A tyrosine in a loop just beyond a helix is the most distinctive residue of this site on the putative E3 ubiquitin-protein ligase UNKL (isoform X1) from Melopsittacus undulatus. The sequence used may represent one domain of that protein. All structures and outcomes were computational, with each design judged from its predicted interface and none tested in an assay.

Target sequence: MGLLTTVQMFIVQNMMRLQESAQMEMNTSFVLAGYKTEQCPKPPRLCRQGYACPHYHSSRDRRRNPRKFKYRSTPCPKVKHADEWGEPSGCESGDSCQYCHSRPEQQFHPEVLL

Starting design, an 84-residue minibinder: SEEKVSRLVIEVKIVLNRLGVKVDEKRLEIIREIVRELLKSGKKISEEGIKESLRRKAKRKGLPSDNLSLIAFVLKHIIRRVKQ

A model of the two together, with the target as the first chain:
Amino acid sequence: MGLLTTVQMFIVQNMMRLQESAQMEMNTSFVLAGYKTEQCPKPPRLCRQGYACPHYHSSRDRRRNPRKFKYRSTPCPKVKHADEWGEPSGCESGDSCQYCHSRPEQQFHPEVLL
Amino acid sequence: SEEKVSRLVIEVKIVLNRLGVKVDEKRLEIIREIVRELLKSGKKISEEGIKESLRRKAKRKGLPSDNLSLIAFVLKHIIRRVKQ
Repeated sequence: MGLLTTVQMFIVQNMMRLQESAQMEMNTSFVLAGYKTEQCPKPPRLCRQGYACPHYHSSRDRRRNPRKFKYRSTPCPKVKHADEWGEPSGCESGDSCQYCHSRPEQQFHPEVLL
Repeated sequence: SEEKVSRLVIEVKIVLNRLGVKVDEKRLEIIREIVRELLKSGKKISEEGIKESLRRKAKRKGLPSDNLSLIAFVLKHIIRRVKQ
């Protein structure tokens, strides 16, 4: 009698903790999906945040929202040459490309972070 | 409630950590104050308004004011989610 009640309470507590953890992961993933996806409202010379700015200043700093665009964490060979990121316009597929077109796209890809 | 505030502050800390930014407990208390204010306010939530509040509170307590734009970005998204 008491053992069944204790086991039921343990199961409920564990299910609640799993749901809370899953919700936290979904919430943080949503915020991270927006990182560097919108252009900074300040001109580049007036923004002093550098790479830490949550908004992009150039095509090389732009990140497609991984919740909206399906791309892998593998760099596009038409954009990244050896260790250097070139212009995303070097790939004719543009935003439809299934590979990363910028350092932020690779660095903050869900496959790498989550 | 304070439990809701604490959960949101933890969420902010987690997101910032994943973006490579660590904030100490004194800065987290400033963030906690701002979360409380944003939850109570009926005003439109803006990134610039949050950034200004962060700067003001950090200056008043003699704390660092680096990464203001990033912290404001995270706060804006988290708070907008719960207030929709």

In the starting model, binder helices 1 and 4 lay against the target helix bearing Met24, Asn27, Thr28, Val31 and Leu32, and both reached the tyrosine, Tyr35. Binder helices 3 and 4 also met the target loop containing Gln49, Pro54 and His55. Each round was compared with the working design, meaning the best one up to that point. All mutations were in the binder.

Round 1 introduced E47R in helix 3, where the glutamate had formed a hydrogen bond with target His55. Predicted affinity was far lower, and the starting design was retained. The variant could not be placed on the target with confidence, so no arginine contacts could be assigned. Exchanging a hydrogen-bond acceptor for a long, positively charged donor may have removed an interaction on which this design relied.

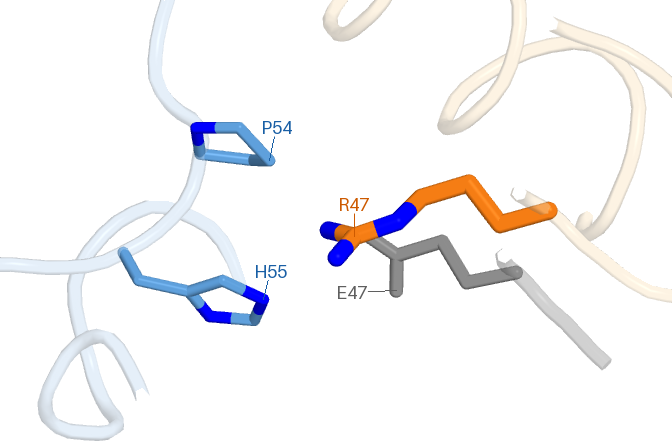
E47R beside target Pro54 and His55, with the old side chain in gray, the new one in orange and target residues in blue. Throughout, dashed lines are the polar contacts of just the one model drawn; only those that persist from model to model count as bonds in the text.

Round 2 combined E47K with R81E, replacing both the partner of target His55 and a helix 4 arginine that had rested against target Asn27. The pair was predicted to diminish binding sharply and was discarded. No reliable complex emerged. Lysine would share arginine's inability to accept a hydrogen bond from the histidine, but the effects of the two charge reversals could not be separated.

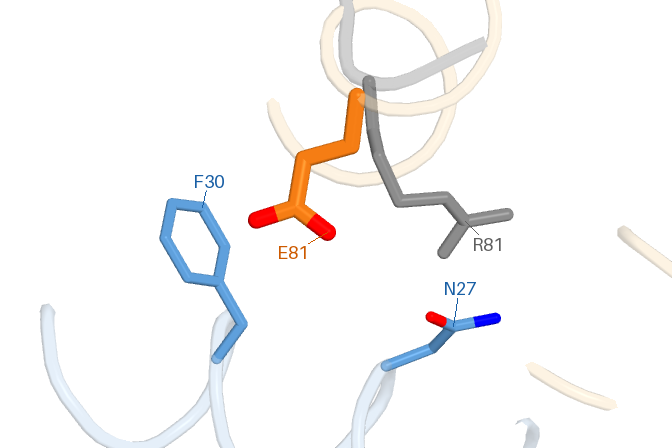
R81E overlaid on the pose of the earlier design, near target Asn27 and Phe30.

In round 3, R81Y alone altered the binder residue lying against target Asn27. This variant was predicted to bind much more weakly and was not kept. Its position on the target was uncertain. A rigid aromatic ring may have suited this polar neighbor less well than flexible arginine, although the modest original contact did not explain so large an effect.

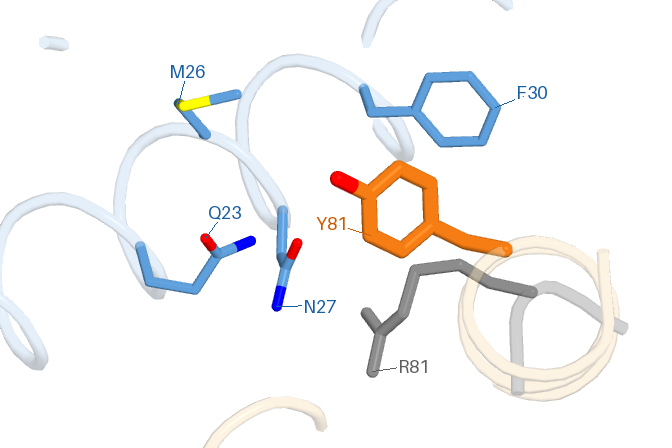
R81Y with target Gln23, Met26, Asn27 and Phe30.

Round 4 tested E47S, putting a small hydroxyl side chain in place of the glutamate bonded to target His55. The predicted effect was strongly negative, so Glu47 stayed. The model gave no dependable binding arrangement. Serine can form hydrogen bonds but was probably too short to reach the histidine, a loss that the starting interface seemed unable to absorb.

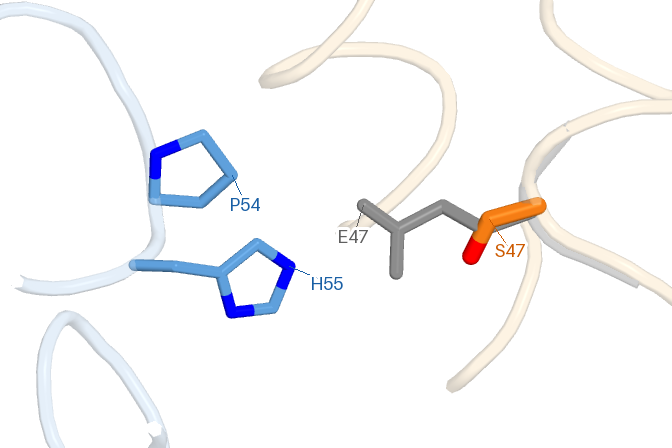
E47S overlaid on the pose of the earlier design, beside target Pro54 and His55.

The mutation in round 5, E47D, kept the carboxylate that had engaged target His55 but shortened its side chain by one methylene group. Predicted affinity decreased steeply, and the mutation was dropped. The binder again lacked a well-defined placement. Negative charge alone was evidently insufficient in this design, perhaps because the hydrogen bond required the full reach of glutamate.

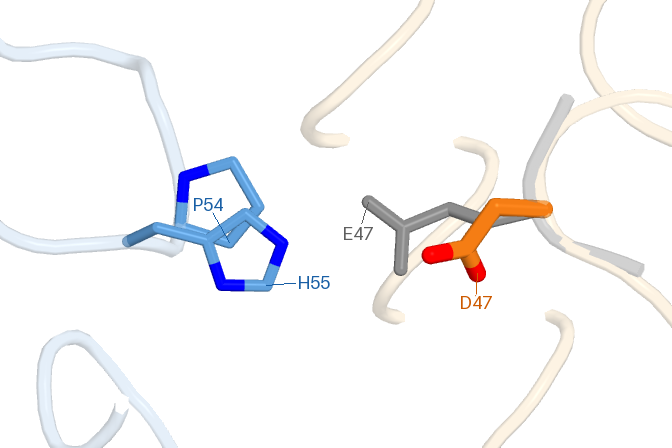
E47D next to target Pro54 and His55.

In round 6, E47M replaced the same hydrogen-bonding glutamate with an uncharged side chain of similar length. The result was a much lower predicted affinity, leaving the working design unchanged. No methionine contacts could be trusted. Its thioether is a poor hydrogen-bond acceptor, and together with the aspartate result this suggested that the starting design needed both length and polarity opposite target His55.

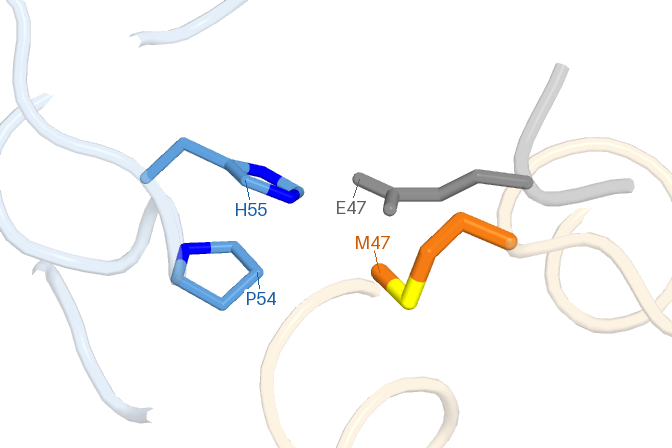
E47M and the nearby target residues Pro54 and His55.

Round 7 made the mutation F73K in helix 4, where the phenylalanine had nestled among target Gly34, Tyr35, Pro54 and His55. Lysine was predicted to diminish binding greatly and was rejected. The complex was too uncertain to interpret in detail. Glycine and the surrounding rings offer a surface suited to a flat aromatic group, and lysine would probably have covered it poorly while bringing a charge into a sheltered space.

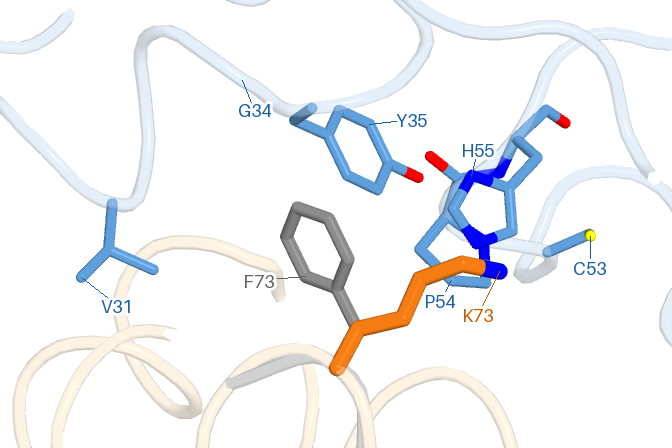
F73K overlaid on the pose of the earlier design, among target Val31, Gly34, Tyr35, Cys53, Pro54 and His55.

Round 8 introduced E11K in helix 1, at a glutamate that had lain against target Met24 and Asn27. Predicted affinity fell by a wide margin, and the glutamate was retained. The variant had no convincing position on the target. Lysine may have lost a favorable polar interaction with the asparagine amide or disturbed the binder's own charge balance, but the original packing contacts did not establish a cause.

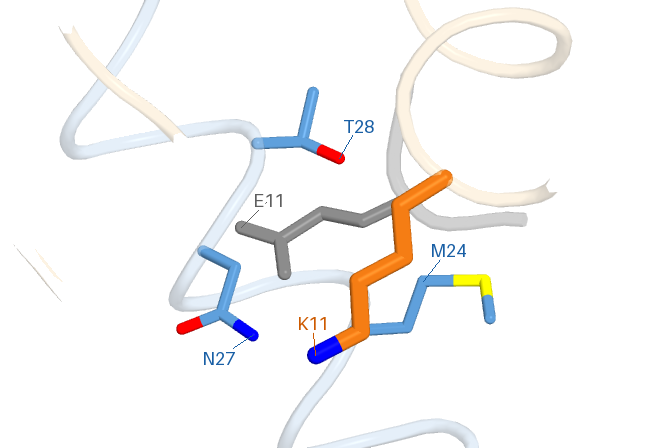
E11K facing target Met24, Asn27 and Thr28.

Round 9 paired L19H with L68V. Binder Leu19, in helix 1, had packed against target Leu32, Tyr35 and Phe108, whereas Leu68, in helix 4, had only grazed target Gln49. The double mutant was predicted to bind far more weakly, and neither mutation was carried forward. Its docking was unresolved. A polar histidine in a hydrophobic patch was a plausible cause, though valine, which favors helices less than leucine does, could also have contributed.

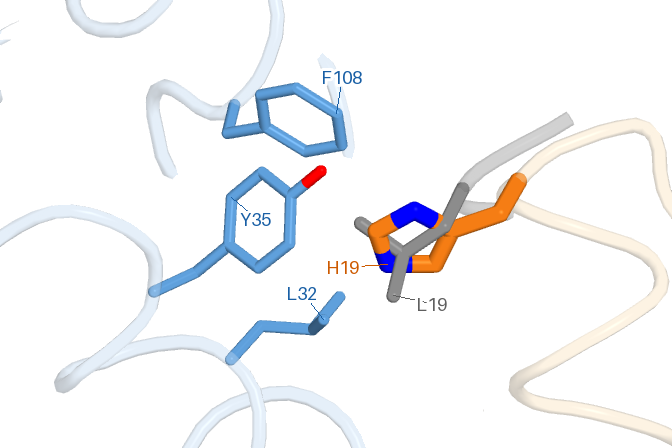
L19H with target Leu32, Tyr35 and Phe108.

In round 10, L19I exchanged the leucine contacting target Leu32, Tyr35 and Phe108 for its isomer. Predicted affinity was clearly higher, and this variant became the working design. Ile19 touched the same target residues, so the contacts alone did not account for the gain. Isoleucine preserves the size and hydrophobicity of leucine but branches closer to the backbone, which may have fitted the patch more closely.

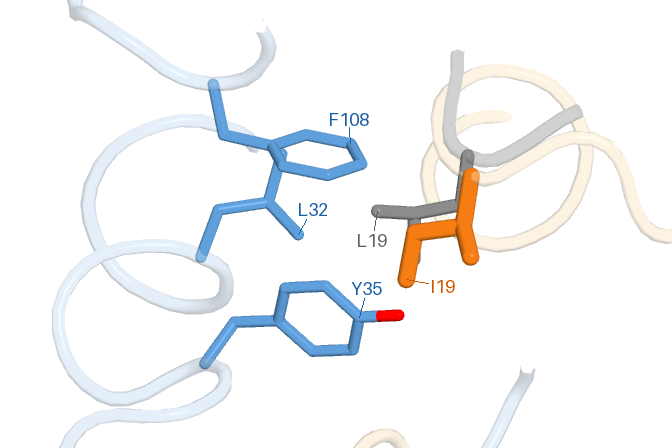
L19I against target Leu32, Tyr35 and Phe108.

Round 11 applied F73E to the design carrying Ile19, removing the ring that had met target Gly34, Tyr35, Pro54 and His55. The predicted effect was large and negative, and Phe73 remained. No credible bound arrangement was obtained. Since charges of both signs had now fared poorly here, the likely common causes were loss of aromatic packing and the cost of burying a charged group.

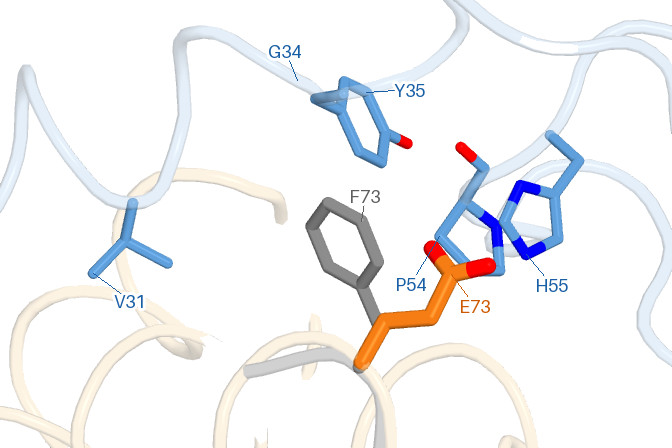
F73E overlaid on the pose of the earlier design, among target Val31, Gly34, Tyr35, Pro54 and His55.

Round 12 tested R18A in helix 1, where the arginine of the working design had stretched across target Leu32 and Leu113. The truncation was predicted to diminish binding severely and was set aside. The model could not settle on a complex. The long aliphatic stem of arginine can cover hydrophobic residues while its charged tip stays in a polar environment, and alanine would presumably have left these leucines exposed.

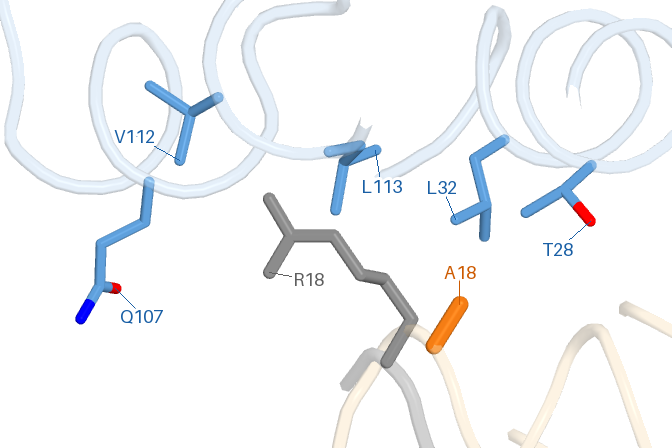
R18A near target Thr28, Leu32, Gln107, Val112 and Leu113.

In round 13, L70N placed an amide in helix 4 where leucine had packed against target Tyr35 and Pro54. Predicted affinity increased greatly, and the mutation joined L19I in the working design. Asn70 still lay against Tyr35, and it also formed hydrogen bonds with that tyrosine and with the backbone of target Ala52. Elsewhere, hydrogen bonds were lost between binder Glu11 and target Asn27 and between the backbone of binder Ser69 and target Gln49. The gain probably arose because asparagine, close to leucine in size, could satisfy polar groups that leucine could not, linking the tyrosine to the neighboring loop.

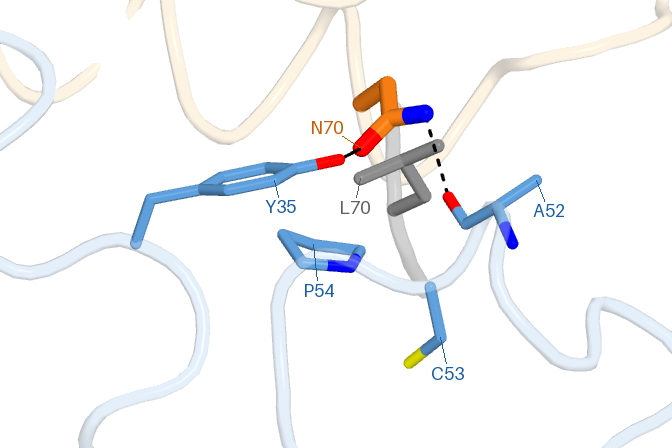
L70N with target Tyr35, Ala52, Cys53 and Pro54.

Round 14 introduced N70W, substituting an indole for the amide that had bonded to target Tyr35 and the Ala52 backbone. The variant was predicted to bind much more weakly, so Asn70 was kept. Where the binder would sit was unclear. Tryptophan was probably too bulky for a space that had accommodated leucine and asparagine, and it could not have reproduced the amide's combined donor and acceptor roles.

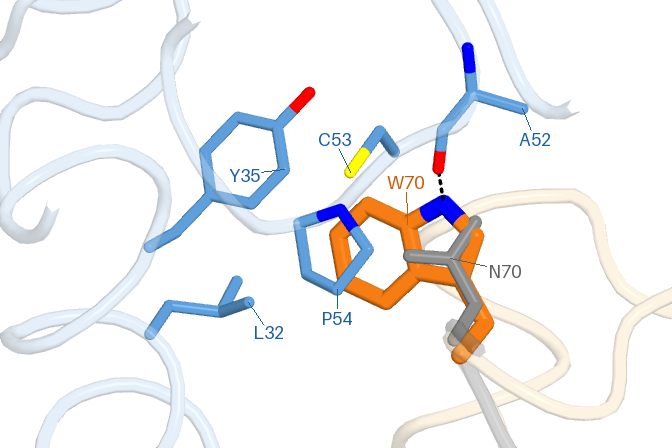
N70W among target Leu32, Tyr35, Ala52, Cys53 and Pro54.

Round 15 returned to E47S, now in the design carrying Ile19 and Asn70, in which Glu47 still formed its hydrogen bond with target His55. Predicted affinity was essentially unchanged, and the working design kept its glutamate. Ser47 made no persistent contact with the target. The contrast with round 4 suggested that the His55 bond mattered greatly in the starting interface but became dispensable once other positions held the binder in place.

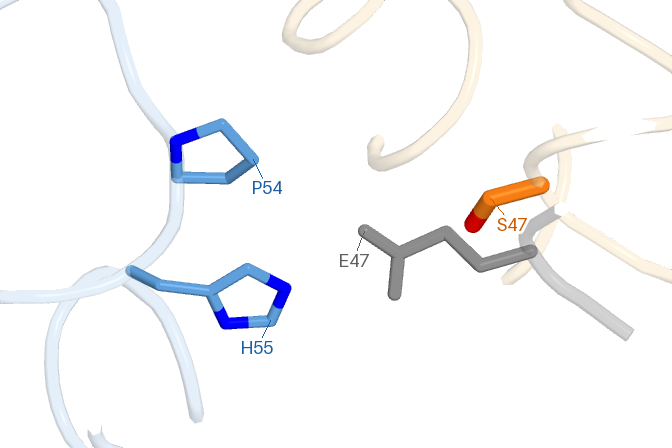
E47S alongside target Pro54 and His55.

Round 16 combined S69A and F73W in helix 4. Binder Ser69 had formed a hydrogen bond with target Gln49 and touched Pro54, while Phe73 had packed against target Gly34, Tyr35, Pro54 and His55. Together the mutations were predicted to boost binding distinctly, and both were adopted. Ala69 rested against Gln49 without the hydrogen bond, and Trp73 retained Gly34, Tyr35 and Pro54 while exchanging His55 for Val31. Packing also shifted elsewhere: binder Ile10 gained target Met24, and binder Glu11 and Ile14 gained target Thr28, whereas binder Arg18, Ile19 and Ile78 lost packing against target Thr28, Leu32 and Val31, respectively. The larger ring may have filled the site more completely, and alanine may have stabilized the helix, but neither mutation was tested alone.

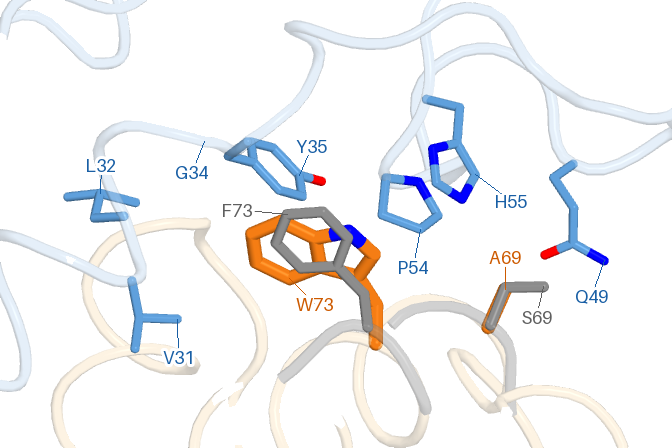
F73W and S69A with target Val31, Leu32, Gly34, Tyr35, Gln49, Pro54 and His55.

The best design overall carried L19I, S69A, L70N and F73W. Its interface was modelled with confidence, and its predicted affinity was far higher than that of the starting design.

Final design: SEEKVSRLVIEVKIVLNRIGVKVDEKRLEIIREIVRELLKSGKKISEEGIKESLRRKAKRKGLPSDNLANIAWVLKHIIRRVKQ

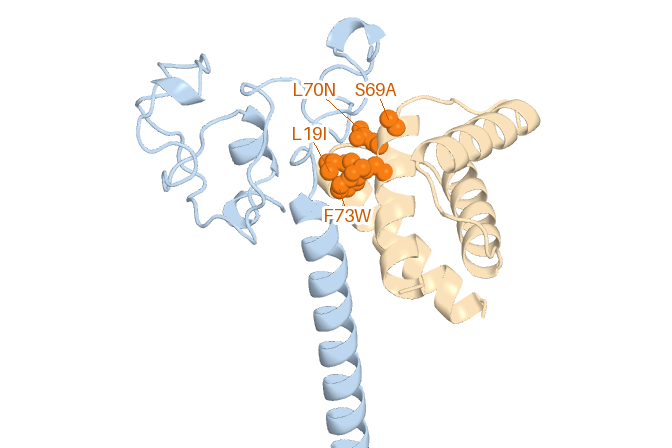
The whole final complex, with the target in pale blue, the binder in pale orange and side chains that differ from the start as orange spheres.

Overall, the predictions favored a binder that surrounded target Tyr35 with an aliphatic residue at position 19, preferably isoleucine, a compact amide at 70 that also reached the Ala52 backbone, and an aromatic ring at 73, where tryptophan was favored in combination with Ala69. Along the target helix, they favored keeping Glu11 against Met24 and Asn27, Arg81 against Asn27, and the long side chain of Arg18, which in the final model covered target Leu32 and Leu113, formed a salt bridge with Glu25 and hydrogen-bonded to Thr28. Binder Ile10, Ile14, Val15 and His77 added packing but were never varied. Glutamate was the safest choice at 47, opposite target His55, although serine was tolerated in the design carrying Ile19 and Asn70. The predictions argued against a charge at 73, a bulky ring at 70, truncation at 18, lysine at 11, tyrosine at 81 and, less certainly, histidine at 19.